# Mutating a minibinder against an acyl-CoA thioesterase

The target is an acyl-CoA thioesterase from the archaeal family Haloarculaceae. Its binding site consists of an exposed β-strand and a neighboring helix.

Target sequence: MFDDTEFRYETELQVRVRDLDHMGHVNNAMYATYMEQARTDYFGDVLNVGLDDLEMAVVSSHIEFKRQVRYGGGLTVQVRVPQLGRTSFPLEYRFLDDGEAAATARTVQVSLDSENDTACPLPDLWRMSIVEHEDLSEEDGTVAES

Starting 72-residue minibinder: NPEEADRGDPNVPRPRLVTVAPSFGEAERRALPTAVRIADRLGARILTFSIEKMLDPEGRIIYVARVRLRLQ

A model of the two together, with the target as the first chain:
């Protein structure tokens, strides 16, 4: 998945010794933490929105594990938004260990109205920032007429 | 690429683990570590992990985590 996909955003993840299993490889359970960090970094860098200002919830997640990651090589993650919905959008992740794909993932997040704890339309600034960063087509970056 | 070639031998069982929880965070916190422990005990490789929001028969929101393993 994502073999020929262009990713415009990349960040480095801190792999700690405590992240390892008894064989010296990254424990697959740590990918949940790594994905949360990658989302936070993307939104901080692309949207200029800090963790305290992110009003969203993750409603689905999917991870495909390709190869084990050893300590010392450094782990990077590429992140993109391929399209935007009215209240939700996917994120796609490609994890690289020394340039080789170690895992791929996809999450869907929903924008929330924190006062009512309900889904709401994506803030216009988020939509505009993501469309510009990802160079989305009009079809992928706008809500279909209904 | 050995990772790409390991698409599954039809003669090797592919067990699946399912966890149901009332929230995304609880499903995530329970399912992945449990899968790692089970995979270690079985000498298995974790292939995929997913969480999906669903409704139970009573219409309540639940999160279903699914883990696919490959025995080696």
């Amino acid at each position: 998945m994502f073999d020929d996909t262009e990713f415009r955003y990349e960040t480095e993840l801190q792999v700690r010794v405590r992240d390892l299993d008894h064989m010296g490889h990254v424990n697959n359970a740590m990918y949940a933490t790594y994905m949360e960090q990658a989302r936070t970094d993307y939104f901080g860098d692309v949207l200029n929105v800090g963790l305290d200002d992110l009003e969203m919830a993750v409603v689905s997640s999917h991870i495909e594990f390709k190869r084990q990651v050893r300590y010392g090589g450094g782990l990077t993650v590429q992140v993109r938004v391929p399209q935007l919905g009215r209240t939700s959008f996917p994120l796609e992740y490609r994890f690289l260990d020394d340039g080789e794909a170690a895992a791929t993932a996809r999450t869907v997040q929903v924008s929330l109205d924190s006062e009512n704890d309900t889904a709401c339309p994506l803030p216009d600034l988020w939509r505009m920032s993501i469309v510009e960063h990802e160079d989305l087509s009009e079809e992928d970056g706008t809500v279909a007429e209904s | 690429n050995p990772e790409e070639a390991d698409r599954g031998d039809p003669n090797v069982p592919r067990p699946r683990l399912v966890t149901v929880a009332p929230s995304f965070g609880e499903a995530e916190r329970r399912a992945l570590p449990t899968a790692v422990r089970i995979a270690d005990r079985l000498g298995a490789r974790i292939l995929t992990f997913s969480i999906e929001k669903m409704l139970d028969p009573e219409g309540r929101i639940i999160y279903v985590a699914r883990v696919r393993l490959r025995l080696q």

All structures and outcomes here are computed predictions, with no binding measured.

Initially, the binder's second strand pairs with the target strand (Val58 to Phe65) through backbone hydrogen bonds. Its second helix rests against that strand and target Ala29 and Ala32. Each variant mutates the working design, meaning the best binder so far. Residues belong to the binder unless identified as the target's.

## Glutamate 3 to aspartate

Glu3, in the first helix, has no stable contact with the target. Shortening it leaves predicted binding about the same. Aspartate also finds no partner and is not kept.

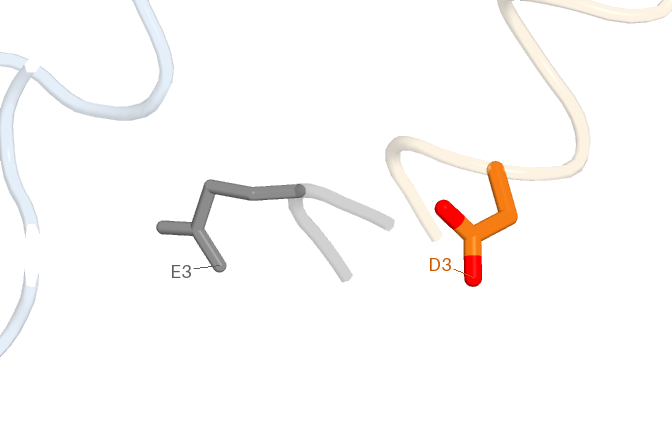
Glutamate 3 to aspartate, with the old side chain gray and the new orange; target residues, blue elsewhere, are too distant to appear. Dashes in these pictures mark polar contacts in a single prediction; the text counts only contacts that most of the models share.

## Leucine 47 to alanine, phenylalanine 49 to tyrosine, serine 50 to histidine

On the pairing strand, Leu47 and Phe49 bond to the backbone of target Phe65 and Ile63, respectively. Phe49 also packs against that isoleucine, and Ser50 against target His62. The variant is a far poorer predicted binder. Those contacts survive, but Thr48 loses target His62, perhaps crowded by the new histidine. No single mutation can be blamed.

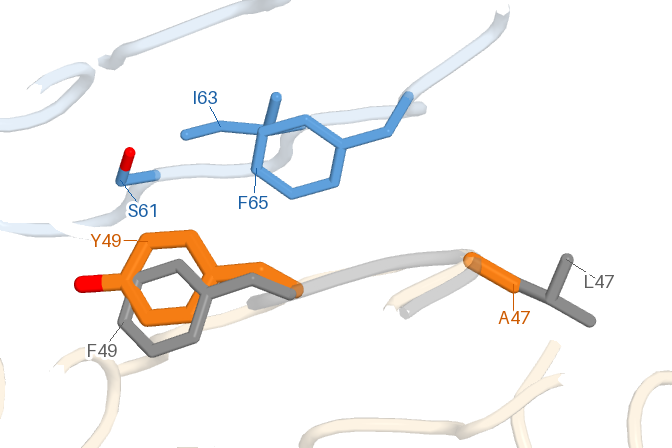
Phenylalanine 49 to tyrosine and leucine 47 to alanine, beside target Ser61, Ile63 and Phe65.

## Glutamate 3 to glycine, tyrosine 63 to serine

Glu3 has no steady partner, while Tyr63, on the third strand, leans on target Val59. The result is a poorer predicted binder. Serine does not reach the valine, and glycine may loosen the first helix; either could contribute.

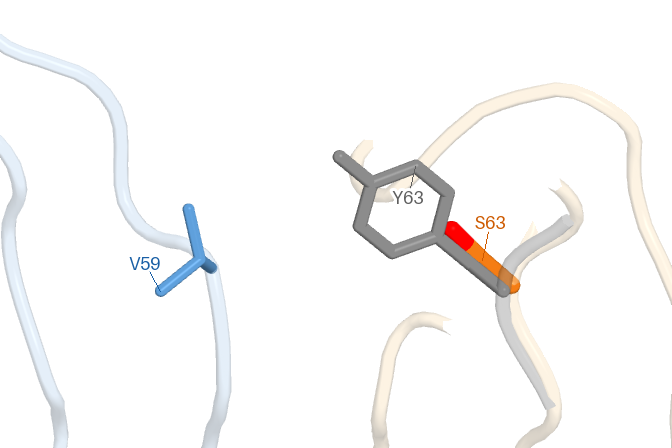
Tyrosine 63 to serine, near target Val59.

## Arginine 45 to lysine, phenylalanine 49 to methionine, glutamate 52 to leucine

Along the pairing strand, Arg45 hydrogen-bonds to the backbone of target Lys66, Phe49 meets target Ile63, and Glu52 grazes target Val59 and Ser60. This is a comparable predicted binder, and it is set aside. Lys45 loses the hydrogen bond, Leu52 stays peripheral, and Met49 preserves phenylalanine's contacts, suggesting that a flexible hydrophobic chain can replace the ring.

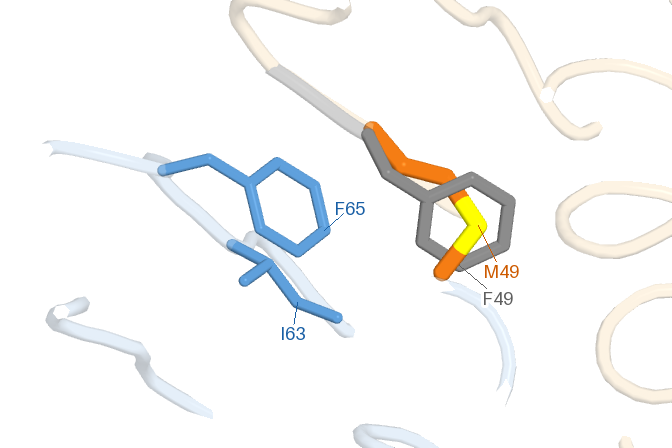
Phenylalanine 49 to methionine, beside target Ile63 and Phe65.

## Valine 36 to methionine, glutamate 52 to arginine

Val36, in the second helix, brushes target Asn27, Asn28 and Ala29, and Glu52 skims the target strand. Together the mutations make a far poorer predicted binder. It cannot be placed reliably on the target, so contacts offer no explanation.

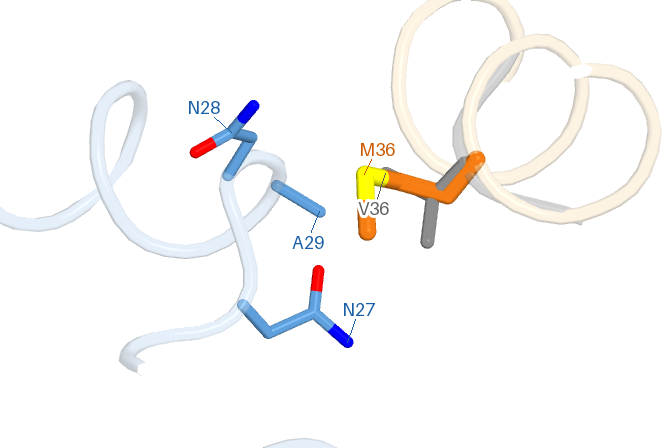
Valine 36 to methionine, near target Asn27, Asn28 and Ala29.

## Phenylalanine 24 to methionine, phenylalanine 49 to isoleucine, isoleucine 51 to glutamine

Phe24, in the second helix, covers target Val58 through Ser61, while Phe49 and Ile51 pair with target Ile63 and Ser61. This combination is a far poorer predicted binder. The pairing holds, but Met24 reaches only the two valines, and Glu28 and Pro33 lose the target helix. Looser helix packing may contribute.

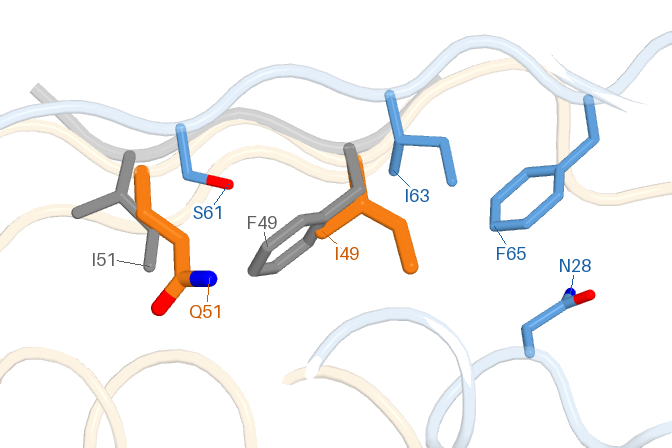
Phenylalanine 49 to isoleucine and isoleucine 51 to glutamine, near target Ser61, Ile63 and Phe65.

## Threonine 48 to leucine

Thr48 lies on the pairing strand against target His62 and Glu64. This mutation alone yields a far poorer predicted binder, with no dependable bound arrangement. Threonine is small, polar and suited to strands, so it probably fits these polar neighbors better.

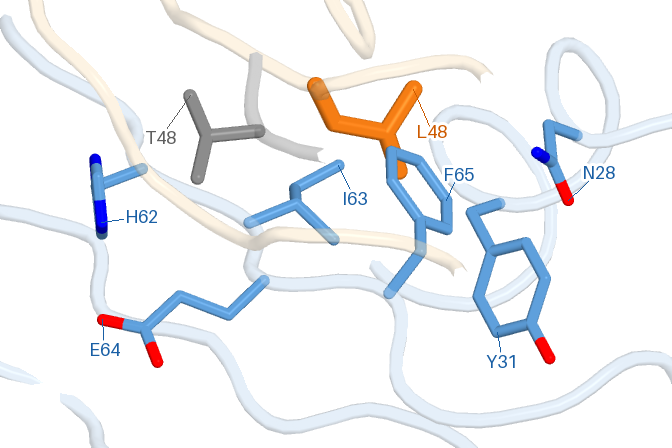
Threonine 48 to leucine, overlaid on the earlier complex near target His62 and Glu64.

## Phenylalanine 24 to tryptophan

Phe24 spans target Val58 through Ser61. Enlarging it gives a poorer predicted binder. Tryptophan covers the same residues, but Tyr63 loses target Val59, possibly displaced by the extra bulk.

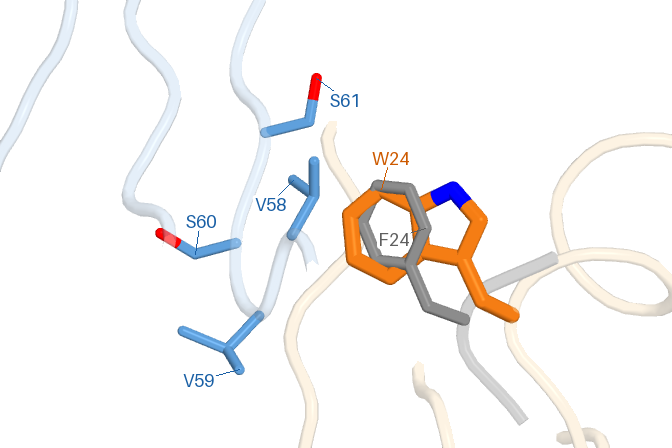
Phenylalanine 24 to tryptophan, against target Val58 through Ser61.

## Valine 20 to threonine

Val20 sits in a loop without lasting target contact. The variant is a better predicted binder and becomes the working design. Threonine, similar in shape but polar, also has no partner, so contacts do not explain the gain.

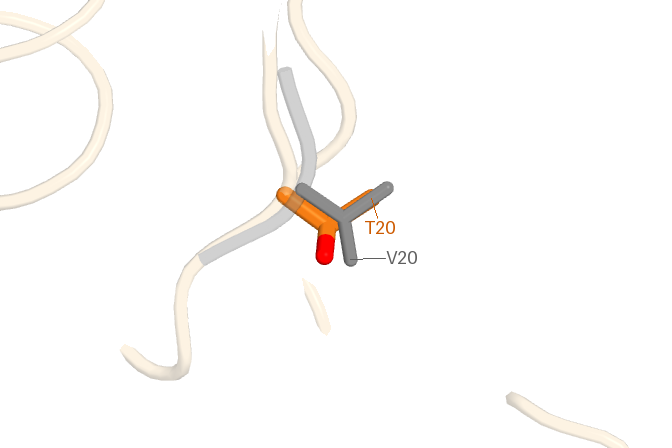
Valine 20 to threonine, with no target residue nearby.

## Leucine 47 to isoleucine, threonine 48 to phenylalanine, phenylalanine 49 to tyrosine

These strand residues run alongside target His62 through Phe65. Replacing them produces a poorer predicted binder. Tyr49 gains a hydrogen bond to the backbone of target Ala32 and touches target Met35 and Phe65. However, Phe48 loses target Glu64, and Leu32 and Pro33 leave the target helix, losses that may outweigh the gains.

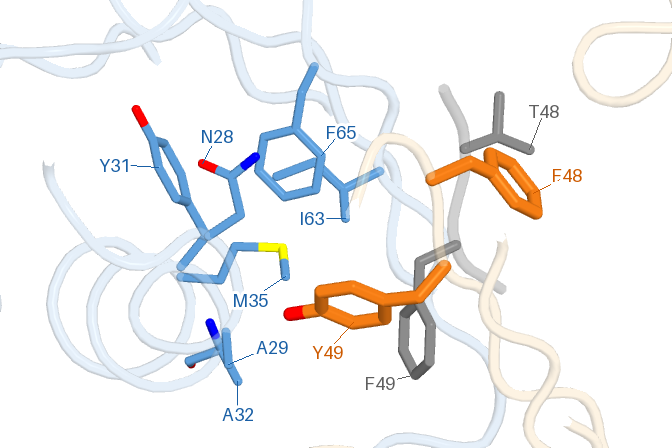
Phenylalanine 49 to tyrosine and threonine 48 to phenylalanine, near target Ala32, Met35, Ile63 and Phe65.

## Threonine 34 to isoleucine, isoleucine 46 to leucine

Thr34, in the second helix, makes no persistent contact; Ile46, on the pairing strand, rests on target Phe65. This is a better predicted binder, and both mutations are kept. Ile34 stays off the interface, while Phe49 joins Leu46 against target Phe65, perhaps forming a snugger hydrophobic cluster.

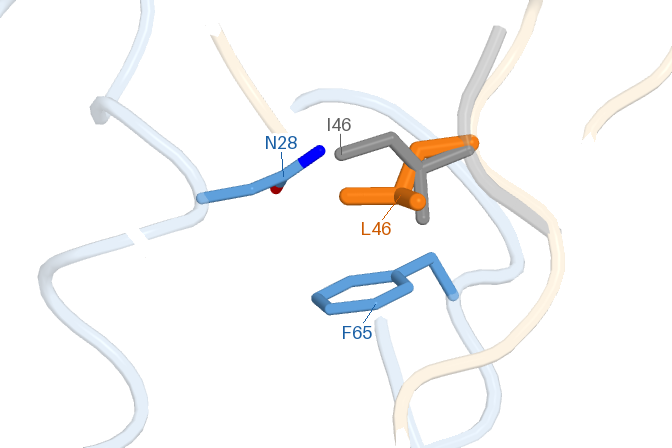
Isoleucine 46 to leucine, near target Asn28 and Phe65.

## Proline 33 to alanine, arginine 45 to glutamate, isoleucine 51 to alanine

Pro33 touches target Ala29, Arg45 now only grazes target Lys66, and Ile51 pairs with target Ser61. A better predicted binder results, and all three mutations carry forward. Ala33 makes little contact, Glu45 has no steady partner, and Ala51 keeps the backbone bond. Glu28 gains a hydrogen bond to target Ser61, and Arg29 a salt bridge to target Glu36. Removing a helical proline and a bulky strand residue may let the second helix settle differently.

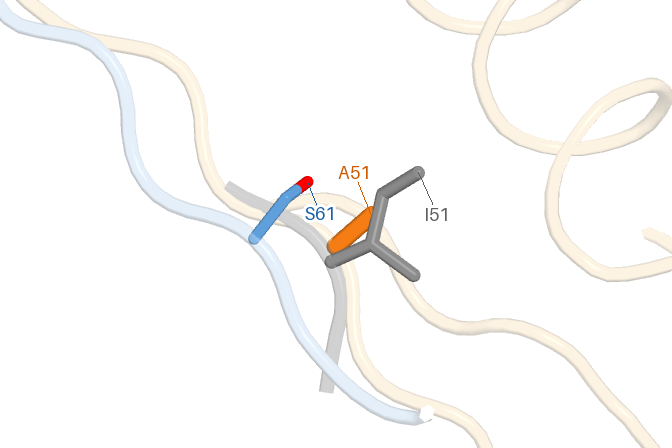
Isoleucine 51 to alanine, beside target Ser61.

## Leucine 32 to asparagine

Leu32, in the second helix, nestles against target Asn28 and Ala29. The variant is a poorer predicted binder. Asparagine retains only the alanine contact, and Phe49 stops packing against target Ile63, suggesting that leucine supports the surrounding hydrophobic patch.

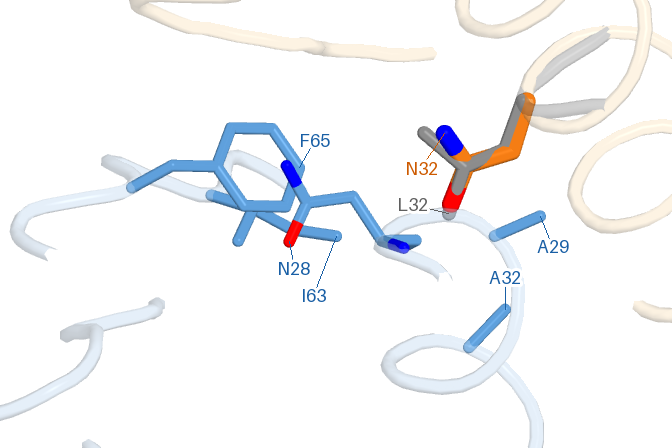
Leucine 32 to asparagine, near target Asn28, Ala29 and Ile63.

## Phenylalanine 24 to tyrosine, glutamate 28 to aspartate, leucine 32 to valine

Phe24 covers the target strand, Glu28 bridges target Ala32 and Ser61, and Leu32 meets target Asn28 and Ala29. The mutations give a far poorer predicted binder. Tyr24 and Asp28 both hydrogen-bond to target Ser61, but the shorter Asp28 and Val32 lose target Ala32 and Asn28, respectively. Added hydrogen bonds apparently cannot make up for lost packing here.

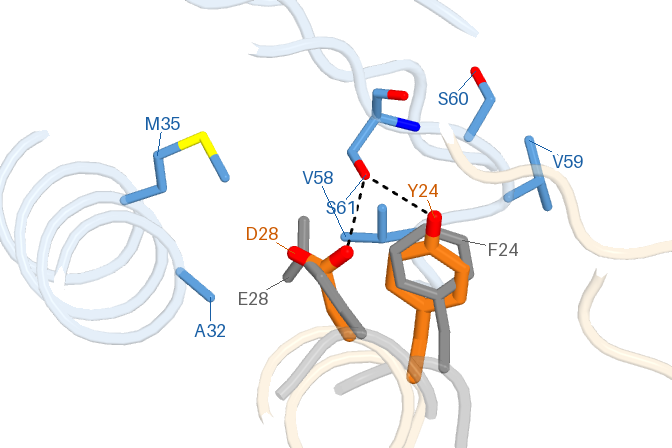
Phenylalanine 24 to tyrosine and glutamate 28 to aspartate, near target Ala32 and Val58 through Ser61.

## Phenylalanine 24 to tyrosine, threonine 48 to isoleucine, alanine 51 to tyrosine

Phe24 and Ala51 both meet target Ser61, while Thr48 touches target His62 and Glu64. This variant is a poorer predicted binder. Tyr24 adds hydrogen bonds to target Ser60 and Ser61, and Tyr51 keeps the pairing, but Ile48 only skims its neighbors. That loss, or the cost of burying a hydroxyl, could be responsible.

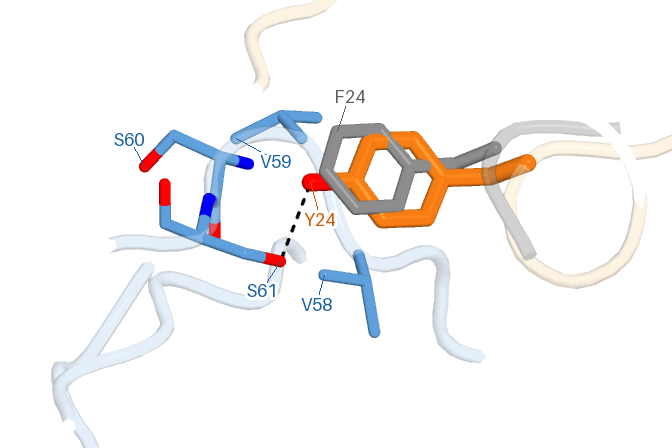
Phenylalanine 24 to tyrosine, against target Val58 through Ser61.

## Glutamate 28 to leucine, phenylalanine 49 to aspartate

Glu28 contacts target Ala32 and Ser61, and Phe49 lies against target Ile63 and Phe65. The outcome is a far poorer predicted binder. Leu28 loses the hydrogen bond to the serine, and Asp49 keeps only its backbone bond. Placing a charge in this hydrophobic patch is probably costly.

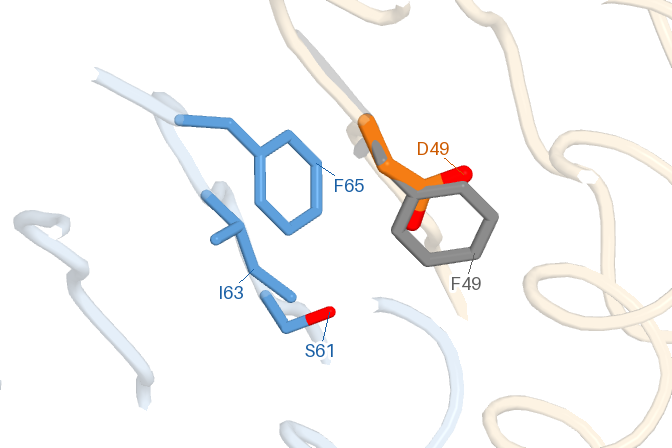
Phenylalanine 49 to aspartate, near target Ser61, Ile63 and Phe65.

## What this target wants

The best design, a far better predicted binder than the start, carries Thr20, Ala33, Ile34, Glu45, Leu46 and Ala51, and its interface is confidently modelled.

Final sequence: NPEEADRGDPNVPRPRLVTTAPSFGEAERRALAIAVRIADRLGAELLTFSAEKMLDPEGRIIYVARVRLRLQ

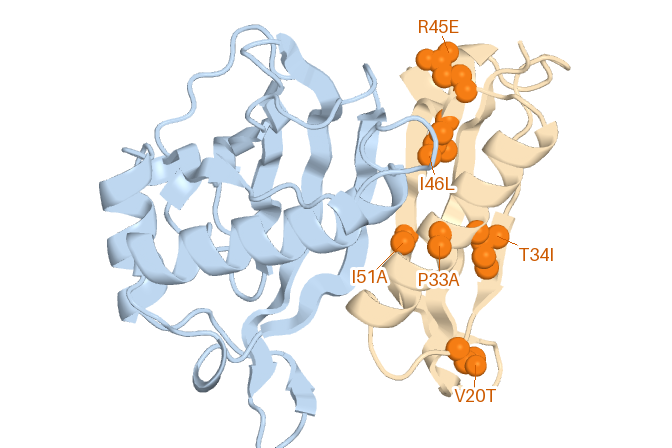
The final complex, with the target pale blue, the binder pale orange and mutated side chains as orange spheres.

The predictions favor a binder strand whose positions 47, 49, 51 and 53 pair with the backbone of target Phe65, Ile63, Ser61 and Val59. They favor hydrophobic Leu46 and Phe49 against target Phe65, and small polar Thr48 and Ser50 beside target His62. Alanine suffices at 51.

On the binder's helix, they favor phenylalanine at 24, leucine at 32, a glutamate at 28 that reaches target Ser61, and an arginine at 29 facing target Glu36. They disfavor larger hydrophobic residues at 48, tryptophan at 24 and asparagine at 32. Judging only from combined mutations, tyrosine at 24 or 49 and aspartate at 49 are also best avoided.